Interviewer: The target is a DUF721 domain-containing protein from a Saprospirales bacterium. The chosen site mixes oily side chains with charged ones, so a binder has to bury grease without stranding charge. The starting binder is a nanobody, and residues in both chains are numbered sequentially from the first one shown.
Target sequence: MFHKKYNDRKISEVLDEFIQKNKRIQIHHELKLIQDAWKSEMGDMINGYTSKFFIKHGKLEITLTSAPLRAELSMSKPKVIKLLNEKIGYHIIKEIVLR
Starting nanobody: QVQLQESGGGLVQAGGSLRLSCAASGSIFRFYTFGWYRQAPGKEREFVAGITSDGSTDYADSVKGRFTISRDNAKNTVYLQMNSLKPEDTAVYYCAVAVGFGGGYRLSGEGYYDYWGQGTQVTVSS

Co-folded model of the target and the binder:
């Protein structure tokens, strides 16, 4: 139990560190869900051309190693968002950027 | 943009066979998922068969064991081999294509296909 006044800043620092750690855990969990949904919805061939996932504030960035595939999927972003969110079961993804 | 051209339709006697072809444009054919649908006069369009980019297939119960879907990535063509044809198979057959279908669960999902061909008539006489 903490009860010192100047420890209010120390307690605030510990709480902030705890919140930031939990945010990193949540992001990691969301990425796992997204990666599993991507493999399931897109299949092994398209997944094999996918090298990186990143998400922040509902903006999913996906790195593809095929420029023609990237161009084709860019024309179908709303469909991709719908398919992934349906597979995940949550509305995690609001926007997709294909790199 | 994907351009689709169906061919191979025609008139055939009951019990006969017919092979439909769907030629697709584009250099990324291997990433496409294809479906065959059919529509008889006065009826709703219905799923017939589908094939994913990785070769997984699904069929409507009414055609299982009689129809076979296949793909030839070198020729950018999908085939529907139709055997033991019945008068109730008479319909306009449509080829449909989408990028990004991975599992067979969505092959019968009409709303997931992005581009549709003009259709080819199959008529099975009794």
């Amino acid at each position: 139990m903490f009860h010192k006044k100047y420890n209010d800043r120390k307690i605030s620092e510990v709480l902030d560190e705890f919140i930031q750690k939990n945010k990193r855990i949540q992001i990691h969990h969301e990425l796992k869900l997204i990666q599993d949904a991507w493999k399931s919805e897109m299949g092994d061939m398209i997944n094999g051309y996918t090298s990186k996932f990143f998400i922040k504030h509902g903006k999913l960035e996906i790195t593809l190693t095929s420029a023609p595939l990237r161009a084709e999927l860019s024309m179908s972003k709303p469909k991709v968002i719908k398919l992934l969110n349906e597979k995940i079961g949550y509305h995690i993804i609001k926007e997709i950027v294909l790199r | 943009q994907v351009q689709l051209q169906e061919s191979g339709g025609g008139l055939v006697q009951a019990g006969g066979s017919l092979r439909l072809s769907c030629a697709a444009s584009g250099s990324i054919f291997r990433f496409y998922t294809f479906g065959w649908y059919r529509q008889a006069p006065g009826k709703e369009r219905e799923f017939v068969a589908g094939i994913t980019s990785d070769g997984s297939t699904d069929y409507a119960d009414s055609v299982k064991g009689r129809f076979t879907i296949s793909r030839d990535n070198a020729k950018n063509t999908v085939y529907l081999q139709m055997n033991s044809l019945k008068p109730e198979d008479t319909a306009v057959y449509y080829c449909a294509v989408a990028v990004g279908f991975g599992g067979g669960y969505r092959l019968s999902g009409e709303g997931y296909y992005d581009y549709w061909g003009q259709g080819t008539q199959v008529t099975v006489s009794s």
How does the starting design meet that problem?

Designer: It divides the work among its loops. On the target, Met45, Ile46, Tyr49, Leu69 and Leu73 offer a largely nonpolar surface, while Glu41, Asp44, Glu72 and Glu86 bring negative charge and Lys79 brings positive charge. In the binder's first loop, CDR1, Phe31 lies against Met45, Ile46, Tyr49 and Leu69, Ile28 covers Pro68 and Glu72, and Arg30 reaches Met45 and Tyr49. In the long third loop, CDR3, Arg106 forms salt bridges with Glu41 and Glu86, and Asp114 forms one with Lys79. The structures and the binding effects we discuss are all computed; they are plausible, but nobody has measured them.

Interviewer: Start with the second loop, CDR2. Asp54 of the binder sits near Asp44 of the target, two like charges. What does the variant with tyrosine in place of Asp54 do?

Designer: Computed binding goes down, so the starting design remains the running best. The mutation removes the like charge and puts an aromatic ring against the target's Gly43, and the binder's Tyr32 now rests on Glu72. On paper those are gains, so the contacts don't explain the loss. Relieving an apparent repulsion is evidently not enough by itself.

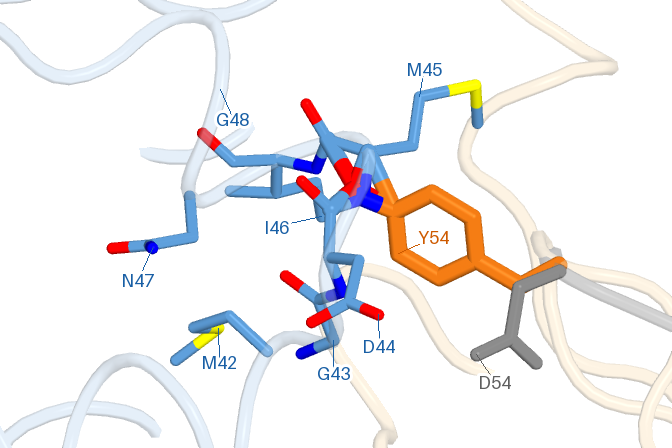
Tyrosine in place of Asp54 on the binder (old side chain gray, new one orange), with target residues including Met42, Gly43, Asp44 and Met45 in blue. In every panel, a dashed line is a polar contact in that particular model; a bond that most other predictions lack is treated as absent in the text.

Interviewer: Next door in CDR2 is Ser53, which only grazes the target's Met42 and Met45. The mutation is aspartate in place of Ser53.

Designer: This one is predicted to be severely damaging, and the running best is unchanged. Serine is small and uncharged, so it can sit beside two methionines at little cost. Aspartate brings a full negative charge to that nonpolar spot, which probably accounts for the drop. The model finds no dependable placement for the variant, so there are no new contacts to read.

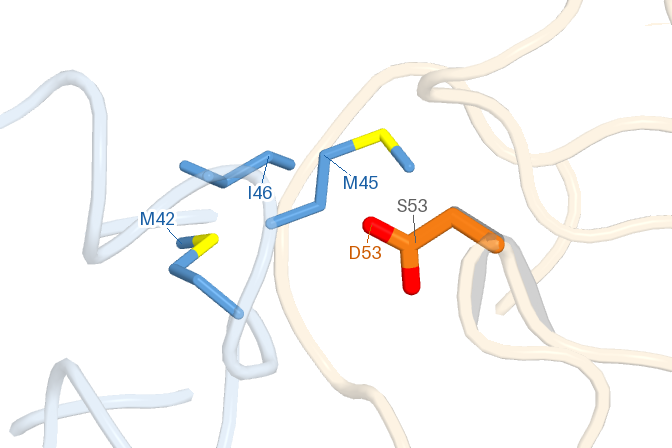
Aspartate in place of Ser53, laid onto the earlier design's pose, with target residues Met42, Met45 and Ile46.

Interviewer: Now CDR3, where Gly102 and Gly103 pair backbone to backbone with the target's Glu41 and Ser40. One variant carries two mutations: serine in place of Gly102 and aspartate in place of Gly103.

Designer: The predicted effect is negative, and the pair is not kept. Both glycines use only their backbones to hold the target, and neither hydrogen bond can be confirmed in the variant. Adding side chains, one of them charged, may crowd this close backbone pairing. The two mutations came together, so the loss can't be assigned to either.

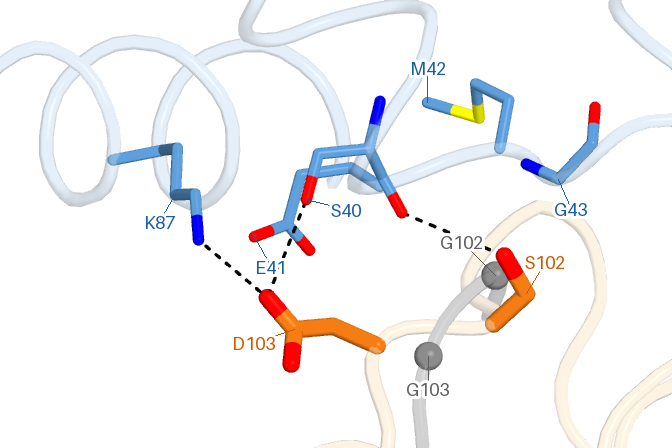
Serine in place of Gly102 and aspartate in place of Gly103, with target residues Ser40, Glu41, Met42, Gly43 and Lys87.

Interviewer: Another double variant: proline in place of Gly102, together with alanine in place of Arg106, the residue that bridges to Glu41 and Glu86.

Designer: Computed binding goes down by a large margin, and the running best stands. Before the change, Gly102 holds Glu41 through the backbone, while Arg106 forms its two salt bridges and also lies against Leu83. Alanine has no charge to offer those glutamates, and proline has no backbone N-H to give to a hydrogen bond. Either could hurt, and this variant alone can't say how much each contributes.

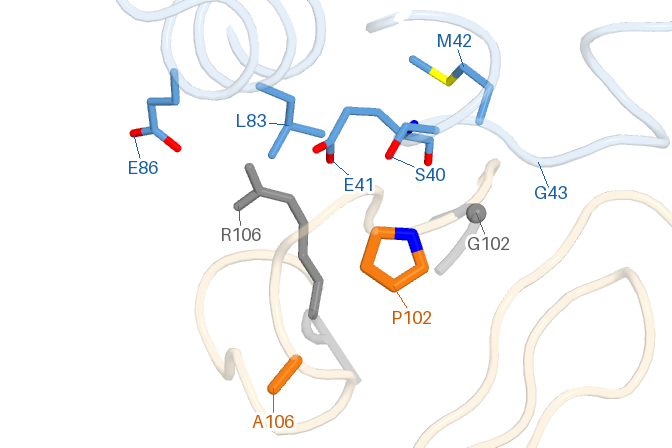
Proline in place of Gly102 and alanine in place of Arg106, laid onto the earlier design's pose, with target residues Ser40, Glu41, Met42, Gly43, Leu83 and Glu86.

Interviewer: What about a pair on the oily side: proline in place of Phe31 in CDR1, and isoleucine in place of Val99 in CDR3?

Designer: It is predicted to be heavily damaging, so neither mutation is carried forward. Phe31 covers Met45, Ile46, Tyr49 and Leu69 on the target, and Val99 covers Glu72 and Leu73. Losing the broad aromatic ring is the more drastic chemical change, since isoleucine is still nonpolar and only slightly larger than valine. That is a suspicion, though, because the variant doesn't separate the two.

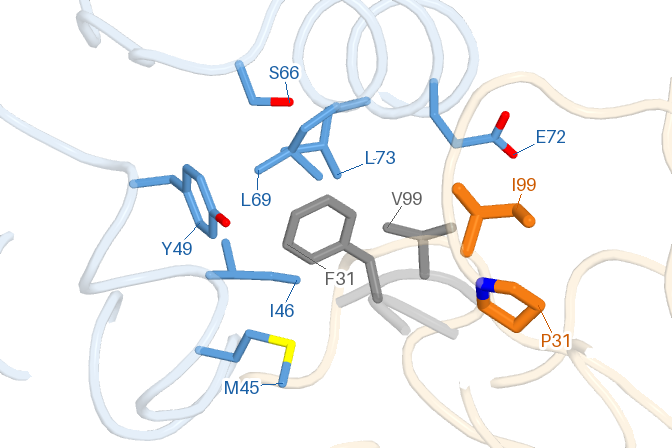
Proline in place of Phe31 and isoleucine in place of Val99, laid onto the earlier design's pose, with target residues including Met45, Ile46, Tyr49, Leu69, Glu72 and Leu73.

Interviewer: Take alanine in place of Arg106 again, this time as the only mutation.

Designer: The predicted effect is negative, plainly so, and arginine stays. The mutation removes the positive charge that faces Glu41 and Glu86, along with the long side chain that reaches Leu83. Losing that charge is the likely reason. The fall is smaller than when proline also replaced Gly102, which suggests that proline adds harm of its own.

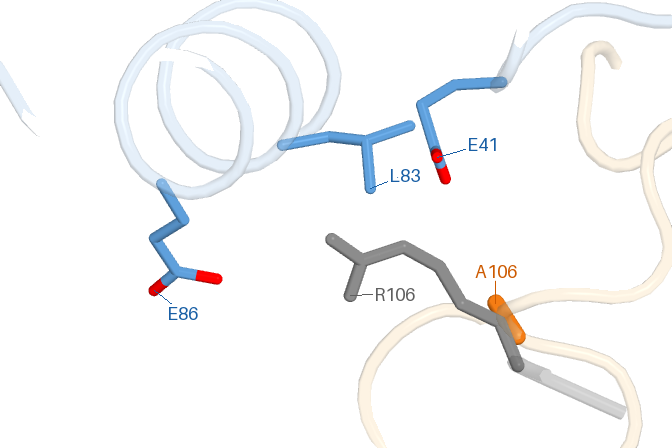
Alanine in place of Arg106, with target residues Glu41, Leu83 and Glu86.

Interviewer: Back to CDR1. Tyr32 sits at the edge and just brushes the target's Glu72. The variant has valine in place of Tyr32.

Designer: Computed binding drops sharply, and the running best keeps its tyrosine. So slight a contact wouldn't lead anyone to expect so large an effect. Valine is smaller and has no polar group to offer near Glu72, which may matter, but the contacts don't account for the size of the loss.

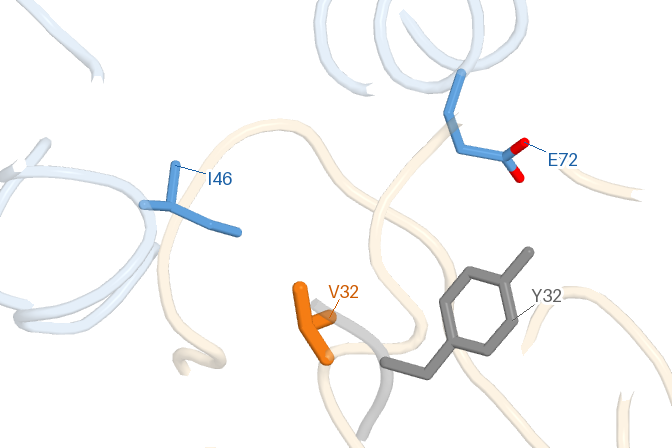
Valine in place of Tyr32, laid onto the earlier design's pose, with target residues Ile46 and Glu72.

Interviewer: Two arginines change together in the next variant: histidine in place of Arg30 and phenylalanine in place of Arg106.

Designer: Again, it is predicted to be damaging, and both arginines remain. Arg30 touches Met45 and hydrogen-bonds to Tyr49, while Arg106 answers the two glutamates. Phenylalanine is large but uncharged, so the loss fits the idea that position 106 needs positive charge more than bulk. What histidine does at position 30 can't be told from this pair.

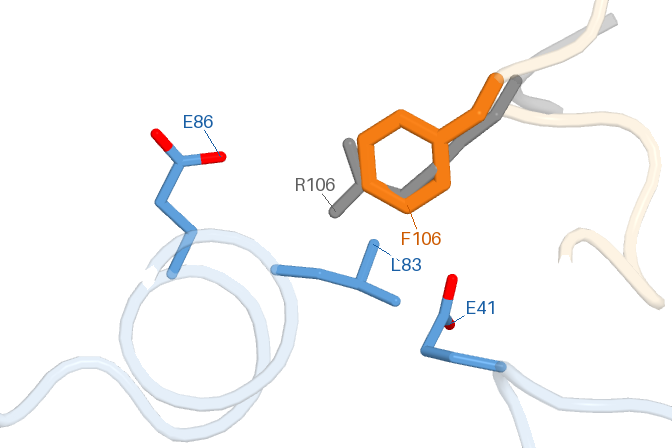
Phenylalanine in place of Arg106, from the variant that also changes Arg30, with target residues Glu41, Leu83 and Glu86.

Interviewer: Phe101 in CDR3 lies against the target's Lys79. What follows from asparagine in place of Phe101?

Designer: The mutation is predicted to be advantageous, and this variant becomes the running best. The aromatic contact with Lys79 goes. In exchange, residue 101 gains a backbone-to-backbone hydrogen bond with Glu41 and sits against Met42 and Gly43. Asp114 of the binder now also rests on Lys79. A smaller, polar side chain seems to let this stretch of the loop settle closer to the target's backbone.

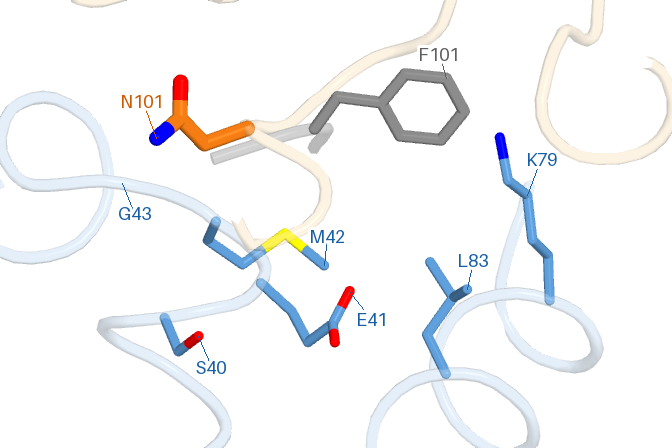
Asparagine in place of Phe101, with target residues Ser40, Glu41, Met42, Gly43, Lys79 and Leu83.

Interviewer: With Asn101 in place, consider Ser27, at the start of CDR1, which skims the target's Pro68. The mutation is asparagine in place of Ser27.

Designer: It is predicted to be tolerated, with computed binding essentially level. With no gain to justify it, the running best keeps Ser27. Asparagine skims Pro68 just as serine did. One small polar residue replaces another at the rim, so little changes.

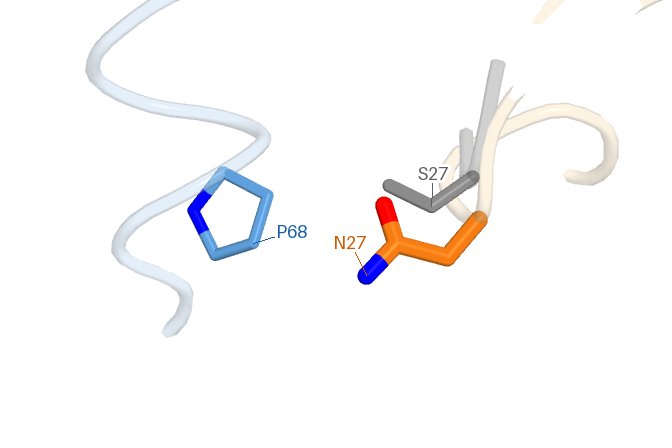
Asparagine in place of Ser27, with target residue Pro68.

Interviewer: One step along is Ile28, which covers Pro68 and Glu72. Lysine in place of Ile28 would put a positive charge near that glutamate.

Designer: Even so, the predicted effect is strongly negative, and Ile28 stays. Attraction to Glu72 is conceivable, but no such contact can be confirmed. Isoleucine gives Pro68 a nonpolar partner, and the likeliest reading is that a charged side chain is a poor substitute there.

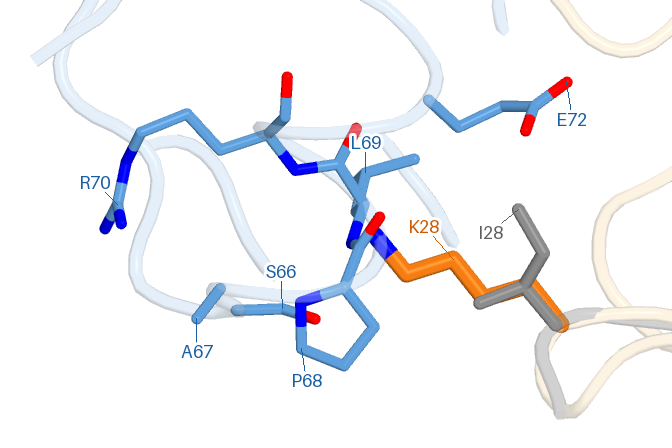
Lysine in place of Ile28, laid onto the earlier design's pose, with target residues including Pro68, Leu69 and Glu72.

Interviewer: Then the same kind of question at the oily center: arginine in place of Phe31.

Designer: Computed binding goes down, and far down, so the running best doesn't move. Phe31 sits among Met45, Ile46, Tyr49 and Leu69, where a nonpolar ring is well matched. Arginine is long enough to reach, but burying its charge among those residues probably costs too much. Here the mutation stands alone, so the loss belongs to position 31.

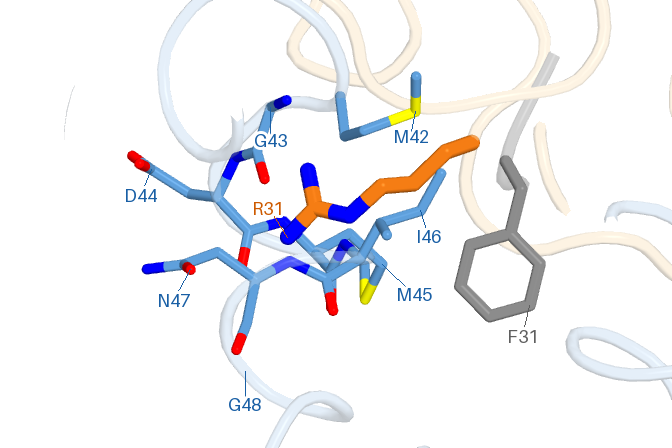
Arginine in place of Phe31, laid onto the earlier design's pose, with target residues including Asp44, Met45 and Ile46.

Interviewer: Gly102 returns by itself, with lysine in its place. Its backbone holds Glu41, and lysine's charge is opposite to that residue's.

Designer: The variant is predicted to be badly damaging, and glycine is retained. The opposite charge doesn't rescue it, and the backbone hydrogen bond to Glu41 is no longer supported. The simplest inference is size: a long side chain has no easy place where glycine had none.

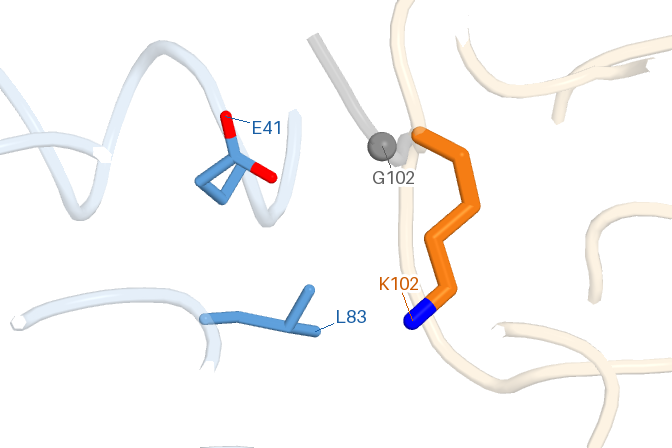
Lysine in place of Gly102, with target residues Glu41 and Leu83.

Interviewer: A gentler change nearby: serine in place of Gly100, which comes only lightly near Glu41, Met42 and Ile46.

Designer: Gentle as it looks, it is predicted to be very damaging, and Gly100 stays in the running best. Serine adds only a small polar group. The loop may have no room even for that, although the light contacts seen before don't prove it.

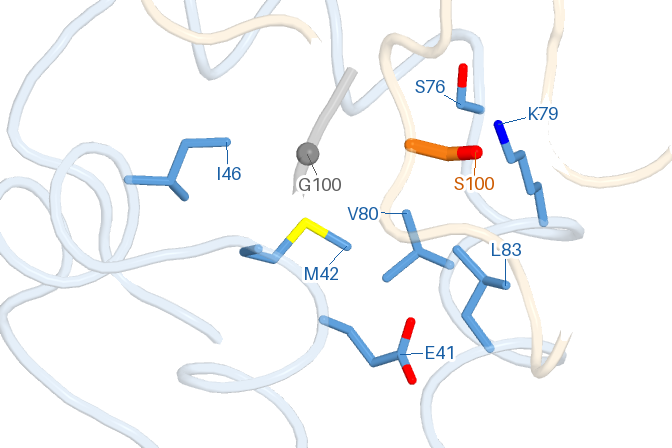
Serine in place of Gly100, laid onto the earlier design's pose, with target residues including Glu41, Met42, Ile46 and Lys79.

Interviewer: At position 30 in CDR1, arginine touches Met45 and hydrogen-bonds to Tyr49. The mutation is lysine in place of Arg30.

Designer: The predicted effect is positive, and Lys30 joins Asn101 in the running best. Lysine keeps both the contact with Met45 and the hydrogen bond to Tyr49, and it also lies along Tyr49. The positive charge is preserved, and the extra contact with the tyrosine is a plausible source of the gain.

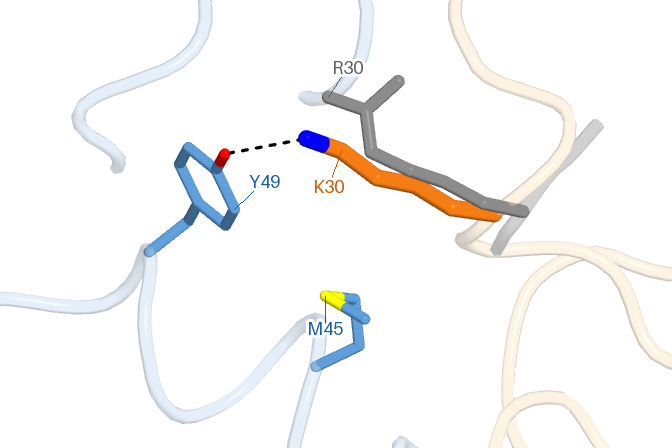
Lysine in place of Arg30, with target residues Met45 and Tyr49.

Interviewer: Last, a double variant: glutamine in place of Tyr32, and asparagine in place of Asp58 in CDR2, a residue with no lasting contact to the target.

Designer: Computed binding goes up, and both mutations are carried forward. The contacts don't say why. Gln32 makes no lasting contact with the target, and neither does Asn58. Glutamine is polar where the damaging valine was not, which may help, but the gain can't be divided between the two mutations.

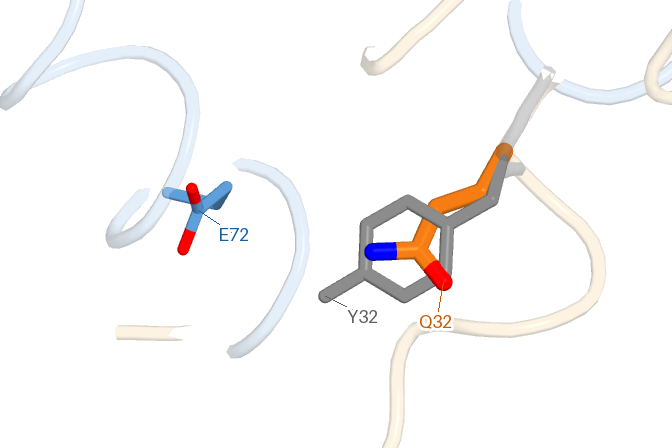
Glutamine in place of Tyr32, from the variant that also changes Asp58, with target residue Glu72.

Interviewer: So which design stands at the end?

Designer: The overall best carries Lys30, Gln32, Asn58 and Asn101, and its predicted binding is far better than the starting design's.
Final nanobody: QVQLQESGGGLVQAGGSLRLSCAASGSIFKFQTFGWYRQAPGKEREFVAGITSDGSTNYADSVKGRFTISRDNAKNTVYLQMNSLKPEDTAVYYCAVAVGNGGGYRLSGEGYYDYWGQGTQVTVSS

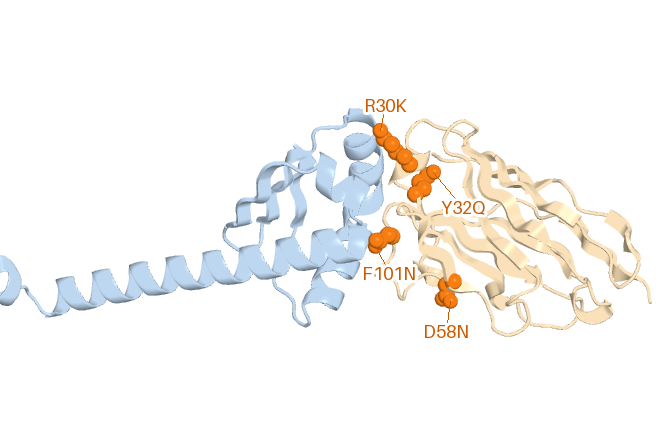
The whole final complex, with the target in pale blue, the binder in pale orange, and the side chains that differ from the start as orange spheres.

Interviewer: What, then, does this target want from a binder?

Designer: The predictions favor a nonpolar CDR1 flanked by well-placed polar groups. Position 31 wants a large aromatic: Phe31 fills the patch formed by Met45, Ile46, Tyr49 and Leu69, and arginine there is predicted to be very damaging. Position 28 wants a nonpolar side chain against Pro68, not lysine. Position 30 favors lysine, which serves both Met45 and Tyr49. At position 32, valine is best avoided; glutamine looks acceptable, though it was tried only alongside the change at position 58.

In CDR3, the predictions favor keeping Arg106 for its salt bridges to Glu41 and Glu86, since both uncharged replacements come with losses, one of them in a pair. Asn101 is preferred to phenylalanine. Gly100 and Gly102 are best left as glycine; Gly103 probably is too, though it was changed only together with Gly102. Val99 covers Glu72 and Leu73, but its own importance was never isolated. Asp114 and the backbone of Tyr112 both engage Lys79 and were not varied.

In CDR2, avoid an acid at position 53, beside Met42 and Met45. Keep Asp54 despite its nearness to Asp44: in the final model its side chain hydrogen-bonds to that residue's backbone, and tyrosine there is predicted to be worse. The broad lesson is to match grease with grease, answer the glutamates with positive charge, and leave the glycines bare where the backbones meet.